# A nanobody against an Aeromicrobium host attachment protein

The target is a host attachment protein from Aeromicrobium, or possibly one domain of it.

Target sequence: MNTGWVLVADSAQARILEYDKHKLEPFKEFVHPESREHGQDLIGNRPNQNQHSMEKTRKGEEHQGLRDEESRKFAKQLSDYLSTAHAQNKFRKIVLVADPRFLGMLRQELSNPVAGCVASSIDKNVVRMNAKELATLVAKG

Starting nanobody, numbered sequentially along the chain: QVQLVESGGGLVQAEGSLRLSCLVSGDDISLYIAGWYRQAPGKQREFVARILLDGSTEYADSVRGRFTISKDNSKKTLYLQMGSLQPEDTAVYYCRLRLFGDYWGQGTQVTVSS

This is the structural model for those sequences.
Amino acid sequence: MNTGWVLVADSAQARILEYDKHKLEPFKEFVHPESREHGQDLIGNRPNQNQHSMEKTRKGEEHQGLRDEESRKFAKQLSDYLSTAHAQNKFRKIVLVADPRFLGMLRQELSNPVAGCVASSIDKNVVRMNAKELATLVAKG
Amino acid sequence: QVQLVESGGGLVQAEGSLRLSCLVSGDDISLYIAGWYRQAPGKQREFVARILLDGSTEYADSVRGRFTISKDNSKKTLYLQMGSLQPEDTAVYYCRLRLFGDYWGQGTQVTVSS
Repeated sequence: MNTGWVLVADSAQARILEYDKHKLEPFKEFVHPESREHGQDLIGNRPNQNQHSMEKTRKGEEHQGLRDEESRKFAKQLSDYLSTAHAQNKFRKIVLVADPRFLGMLRQELSNPVAGCVASSIDKNVVRMNAKELATLVAKG
Repeated sequence: QVQLVESGGGLVQAEGSLRLSCLVSGDDISLYIAGWYRQAPGKQREFVARILLDGSTEYADSVRGRFTISKDNSKKTLYLQMGSLQPEDTAVYYCRLRLFGDYWGQGTQVTVSS
């Protein structure tokens, strides 16, 4: 039996769905909230570095760099999971669905064997879309 | 090795009807999102209708109410019933299987004369 997977992701969360019994069924979820830096303000008050001279532009660039780094870590985590699953023959084909920025990070992190299994890539941020809606989106490709 | 062969095209007068067939060999049609696309001369190929994995159907706005997509899994055949045909429906019609592969037929010509 040939097994197909769909990975739906953004920089902070992902779902993997498996084609089974003529349906796409979610079976694995990932979260990486560090990509959204929601705790930045709390961390910034921990050290004895309560500086009042804030350089908003530089601080904004630092926060963006940290979010990008966390996003790449998440992409690597997903890629490692997919590589292991592929080596265990868990899927033969996979569809990637993610926003353009994160999709690019994923593609950079994929191993060659997994990259060869990518049947389609869709550059949309649709992590909350149900399986029926997702199948429709993929068919429009 | 999946192969798709369309048939049933031809010449028909406006307001007429045709039924297209797409015979699928090499796999089970129920494993795919199956659909019809068309390409008029000088235009890009466009979506017409599809059947999703759960059996529900979708149509392009230009054909909704006039065309009906269906399939027969035992005959491995996808169908497009086309009614109330207009000259603007003139095109080569292609069947397609999607999601875990991307397979196209060679197409069948539909010509609607005024």

All structures and outcomes here are computed, and none has been checked by experiment.

## The CDR3 and CDR2 loops

The first variant carries F100I, which replaces an aromatic ring in CDR3 with a smaller, branched side chain. The starting design has no reliable placement on the target, so F100 has no known partners. The variant comes out behind in the prediction. Its placement is just as uncertain, leaving no contacts to explain the difference, and the starting design remains the incumbent.

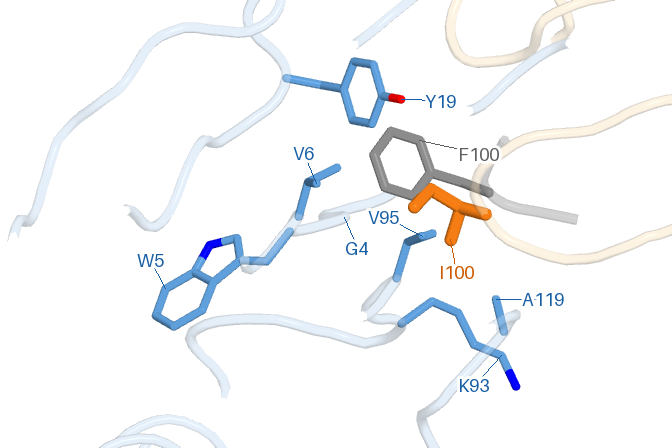
F100I near the target's V6, Y19, K93 and V95, with the old side chain in gray, the new one in orange and target residues in blue. Only one of the repeated predictions is pictured each time, with dashes for its possible hydrogen bonds; the text goes by what most predictions agree on, which may be fewer bonds.

D54Q exchanges a CDR2 aspartate, also without assignable contacts, for a longer, neutral amide. This variant, too, falls behind the start. The model still settles on no binding mode, so the cause is unclear, and D54 stays.

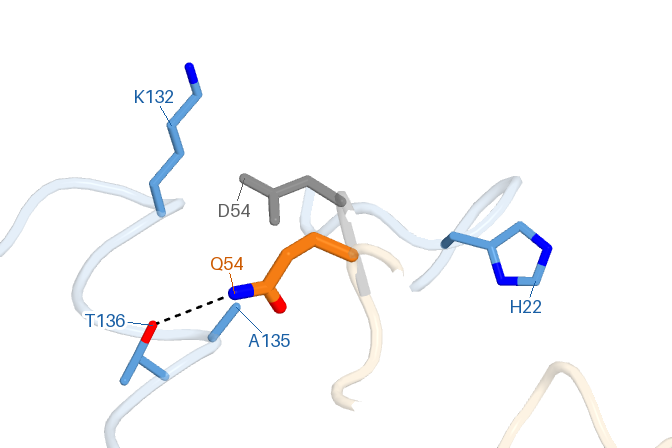
D54Q with the target's H22, K132, A135 and T136.

Back in CDR3, L99F puts a ring in place of a leucine whose partners are likewise unknown. The prediction puts this variant ahead, and it becomes the incumbent. The nanobody now docks in a defined way, with F99 resting against the target's V6, V95 and V138 and its backbone hydrogen-bonded to the target's S120. These valines, drawn from the strands and a helix, form a nonpolar patch that the broader ring probably fills better than leucine does.

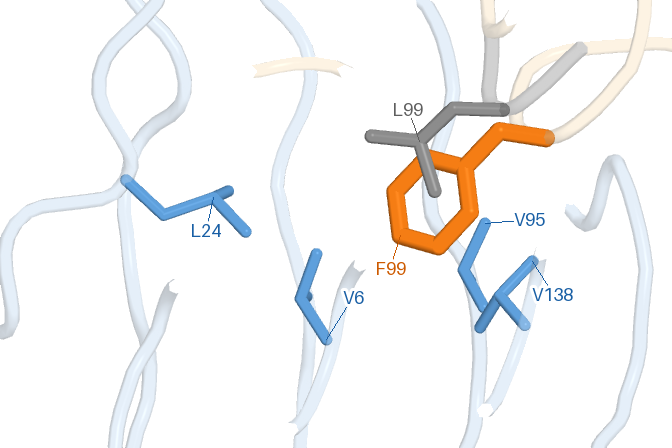
L99F with the target's V6, L24, V95 and V138.

In this docked model, the nanobody's D54 lies against the target's K132. D54T gives it a small, neutral side chain, and the variant comes out behind. The defined placement disappears, so aspartate is retained. Both mutations tried here remove a negative charge, which suggests that an acid is useful beside the lysine, although no salt bridge is modelled.

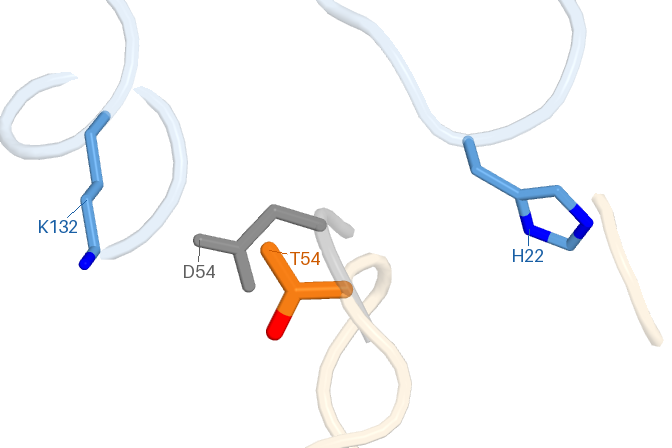
D54T with the target's H22 and K132.

## The CDR1 loop

Y32Q alters a CDR1 tyrosine that forms a hydrogen bond with the target's K93. The variant lands far behind the incumbent. It can no longer be placed with confidence, and Y32 is kept. Glutamine can also form hydrogen bonds, so the likely loss is the ring itself, which may position the hydroxyl or support the shape of the loop.

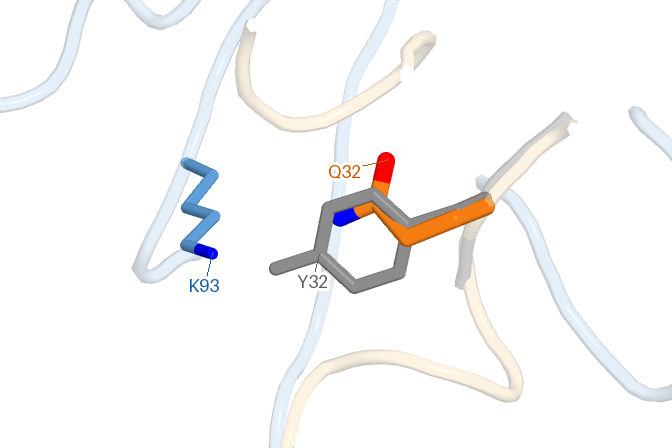
Y32Q with the target's K93.

The neighboring I33 leans on A139 in the target's C-terminal helix. With I33T, the design comes out behind. Again the docking becomes uncertain, and the mutation is dropped. Threonine keeps the branched shape but is shorter and polar, probably a poorer match for the methyl group of an alanine.

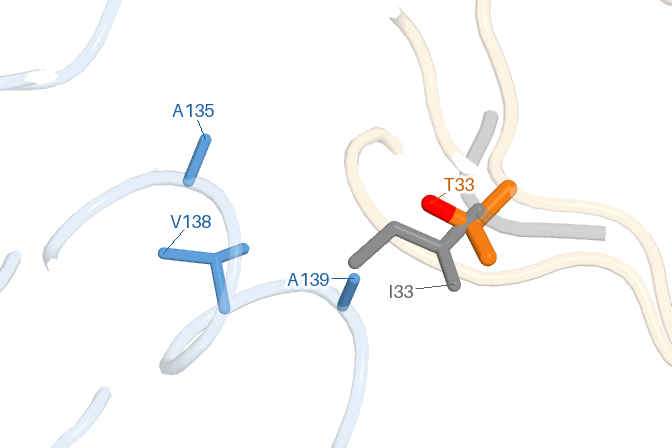
I33T with the target's A135, V138 and A139.

L31F enlarges a CDR1 leucine that touches the target's N2 and Y19. This variant comes out far ahead in the prediction and takes over as the incumbent. F31 keeps both partners and extends to the target's T3, G4, R92 and K93. A flat ring seems well suited to this surface, where glycine leaves the backbone accessible and the stems of arginine and lysine offer nonpolar area. The gain comes even though the nanobody's L53 loses contact with the target's A135, F99 with V95, and F100 with W5.

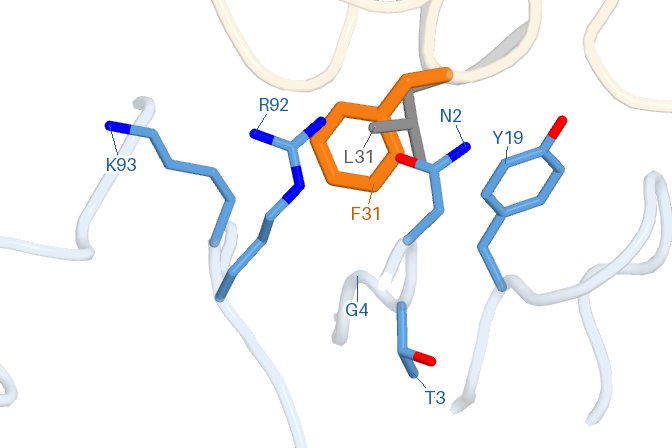
L31F with the target's N2, T3, G4, Y19, R92 and K93.

S30A removes the hydroxyl from a CDR1 residue whose backbone hydrogen-bonds to the target's Y19. The prediction leaves the variant about level with the incumbent. A30 makes the same bond, as expected of a main-chain interaction, and F99 regains the target's V95. The hydroxyl appears dispensable, but with no clear gain, serine stays.

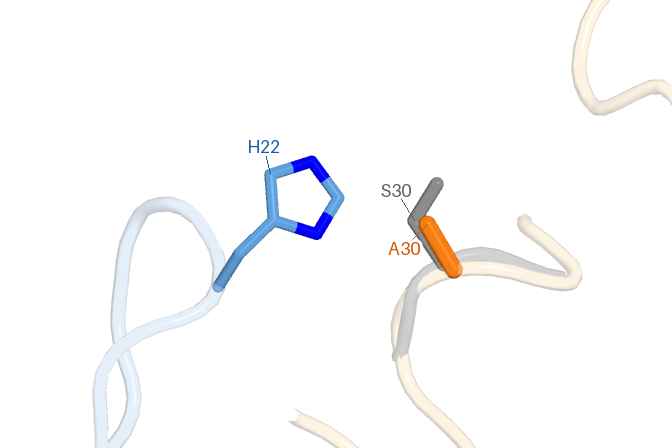
S30A with the target's H22.

F31K places a flexible, positive side chain where the ring meets the target's N2, T3, G4, Y19, R92 and K93. The result is far behind the incumbent. No dependable docking survives, and F31 is retained. Lysine lacks the broad face of the ring and would bring its charge close to the target's R92 and K93. Together, the variants at this position suggest a preference for a large, flat, uncharged group.

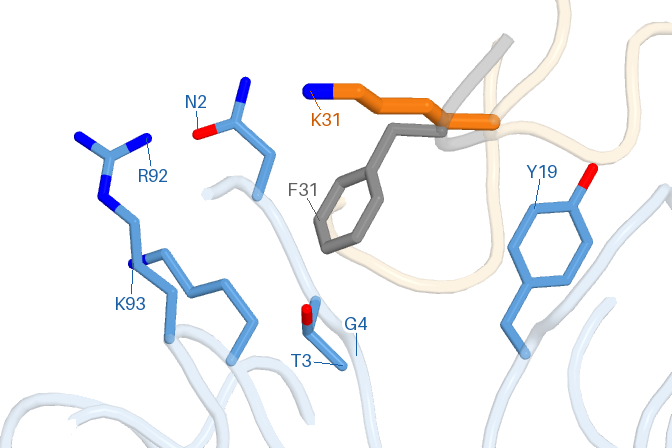
F31K with the target's N2, T3, G4, Y19, R92 and K93.

## Around the edges of the nonpolar patch

In CDR3, R98 hydrogen-bonds to the backbone of the target's V138. R98D shortens the side chain and reverses its charge, and the variant comes out far behind. D98 finds no lasting partner on the target, while the adjacent F99 picks up the target's V95 and lets go of A135. Aspartate is probably too short to reach the helix, and its carboxylate cannot donate a hydrogen bond to a backbone carbonyl. The mutation is discarded.

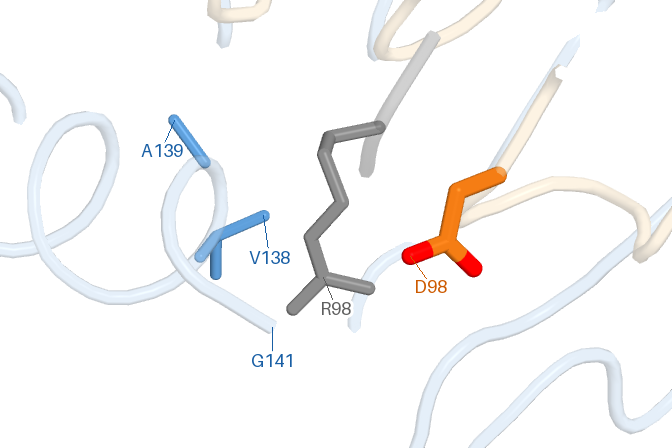
R98D with the target's V138, A139 and G141.

D27P replaces the CDR1 aspartate that forms a salt bridge with the target's R92. The prediction sets this variant far behind. The nanobody loses its defined position, and D27 stays. Proline removes the charge and also constrains the backbone, so either the broken ion pair or a distorted loop could be responsible.

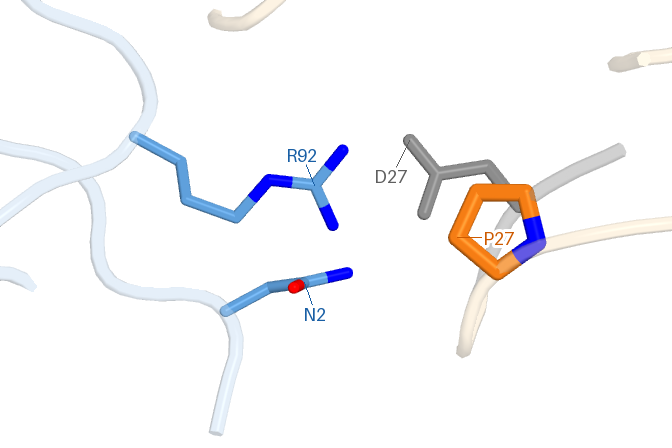
D27P with the target's N2 and R92.

Next door, D28 forms a hydrogen bond with the target's N2. D28N keeps the shape while removing the charge, and it comes out roughly even with the incumbent. N28 has no persistent contact with the target, so the original bond seems to contribute little, perhaps because water competes for it near the chain terminus. The incumbent is unchanged.

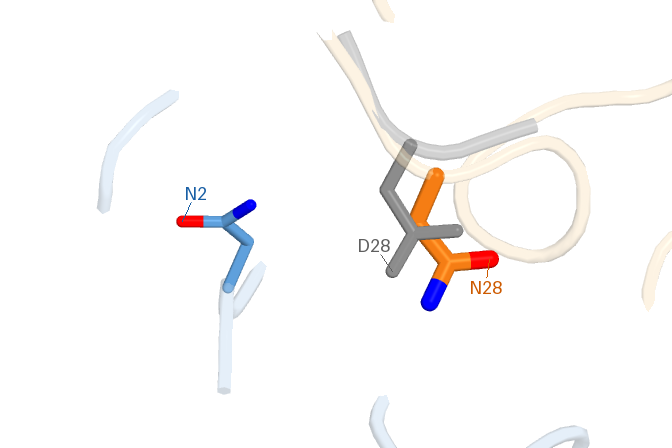
D28N with the target's N2.

L53I moves the branch point of a CDR2 leucine that rests on the target's Y19. The variant comes out behind. Yet I53 still touches Y19 and adds the target's A135, and the nanobody's F100 recovers its contact with the target's W5. These contacts do not explain the result, though branching next to the backbone may suit the loop less well. Leucine is kept.

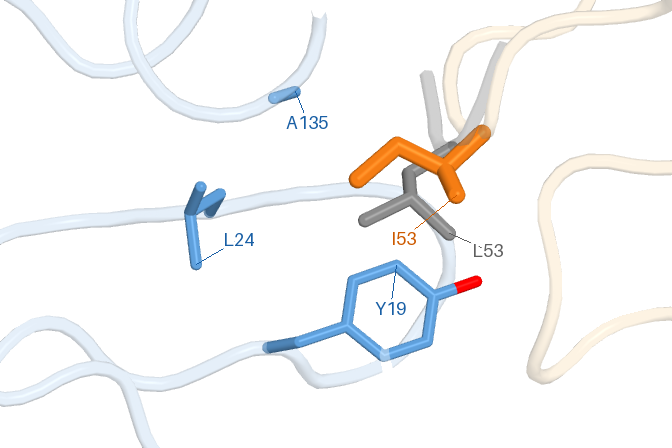
L53I with the target's Y19, L24 and A135.

S30T adds a methyl group to the serine whose backbone bonds to the target's Y19. Neither design pulls ahead in the prediction. T30 preserves the bond and also touches the target's H22, to no evident benefit, so serine remains. With serine, alanine and threonine faring alike, this position seems to work mainly through its backbone.

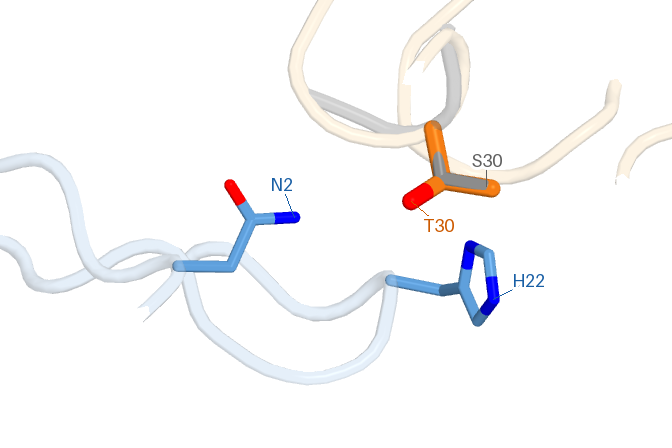
S30T with the target's N2 and H22.

## CDR3 against the helix and strands

R98Y substitutes a neutral aromatic residue for the arginine bonded to the backbone of the target's V138. The variant comes out ahead and becomes the incumbent. Y98 hydrogen-bonds to the backbone of the target's A139 and also lies against that residue. Elsewhere, the nanobody's L53 gains a backbone hydrogen bond to the target's Y19, and F99 trades the target's A135 for V95. A positive charge is evidently not required here. Arginine and tyrosine share a long reach and a hydrogen-bond donor, both lacking in aspartate, and the ring probably helps further by covering the alanine.

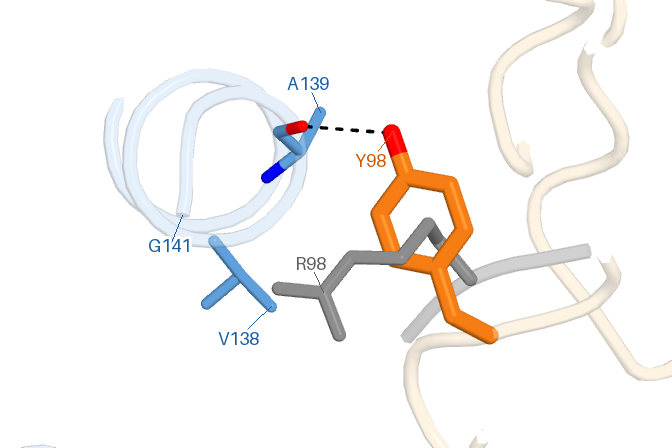
R98Y with the target's V138, A139 and G141.

F100Y adds a hydroxyl to the CDR3 ring that sits among the target's G4, V6, Y19, K93 and V95. In the prediction, this variant falls behind. Y100 forms hydrogen bonds to the backbone of the target's G4 and W5 and gains packing against W5 and I94, but it loses V6. The new bonds may not repay the cost of burying a hydroxyl and shifting the ring. Since isoleucine also came out behind, albeit in the starting design, this site seems to suit a plain aromatic ring, and F100 stays.

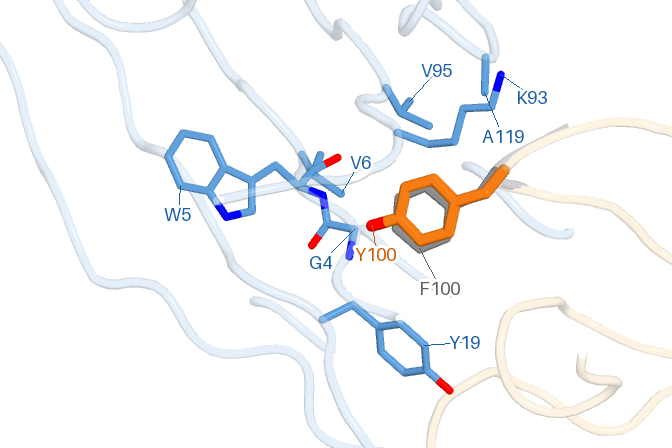
F100Y with the target's G4, W5, V6, Y19, K93, V95 and A119.

## What the target asks of a binder

The best design overall combines L31F, R98Y and L99F. It comes out far ahead of the start in the prediction, and its interface is modelled with confidence.

Final nanobody: QVQLVESGGGLVQAEGSLRLSCLVSGDDISFYIAGWYRQAPGKQREFVARILLDGSTEYADSVRGRFTISKDNSKKTLYLQMGSLQPEDTAVYYCRLYFFGDYWGQGTQVTVSS

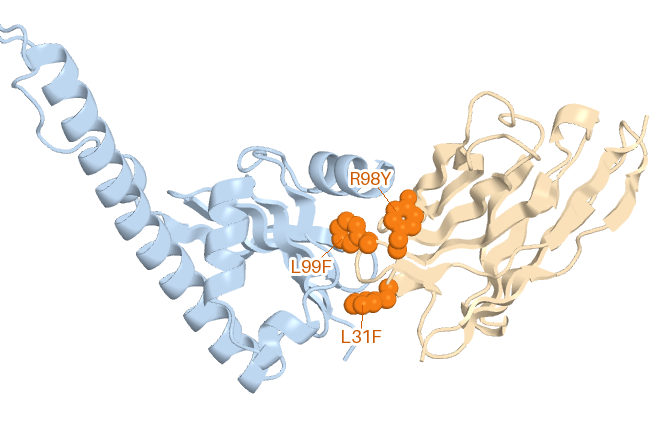
The whole final complex, with the target in pale blue, the nanobody in pale orange and the side chains that differ from the start as orange spheres.

The predictions favor aromatic side chains at the heart of this interface. The nanobody's F31 covers the target's N-terminal residues along with Y19, R92 and K93. F99 occupies the patch formed by the target's V6, V95 and V138, and F100 lies alongside, reaching G4, Y19 and K93. At position 98, the preferred residue is tyrosine, which can both pack against the target's A139 and bond to its backbone.

Around these rings, the models favor keeping the nanobody's D27 opposite the target's R92 and the nonpolar I33 against A139, which the untested R50 also touches. L53 is best left in place, resting on the target's Y19 and making backbone hydrogen bonds to Y19 and H22. Y32 and D54 are also worth retaining, although neither has a steady contact in the final model. There is more freedom at position 30, which accepts small residues, and at position 28, which accepts asparagine.

The predictions disfavor a positive charge at 31, a short acid at 98, proline at 27, a polar residue at 33, and isoleucine or tyrosine at 100. Extra contacts alone are a poor guide, as L53I and F100Y show. The modelled gains all come from placing an aromatic ring where the target offers a surface to match it.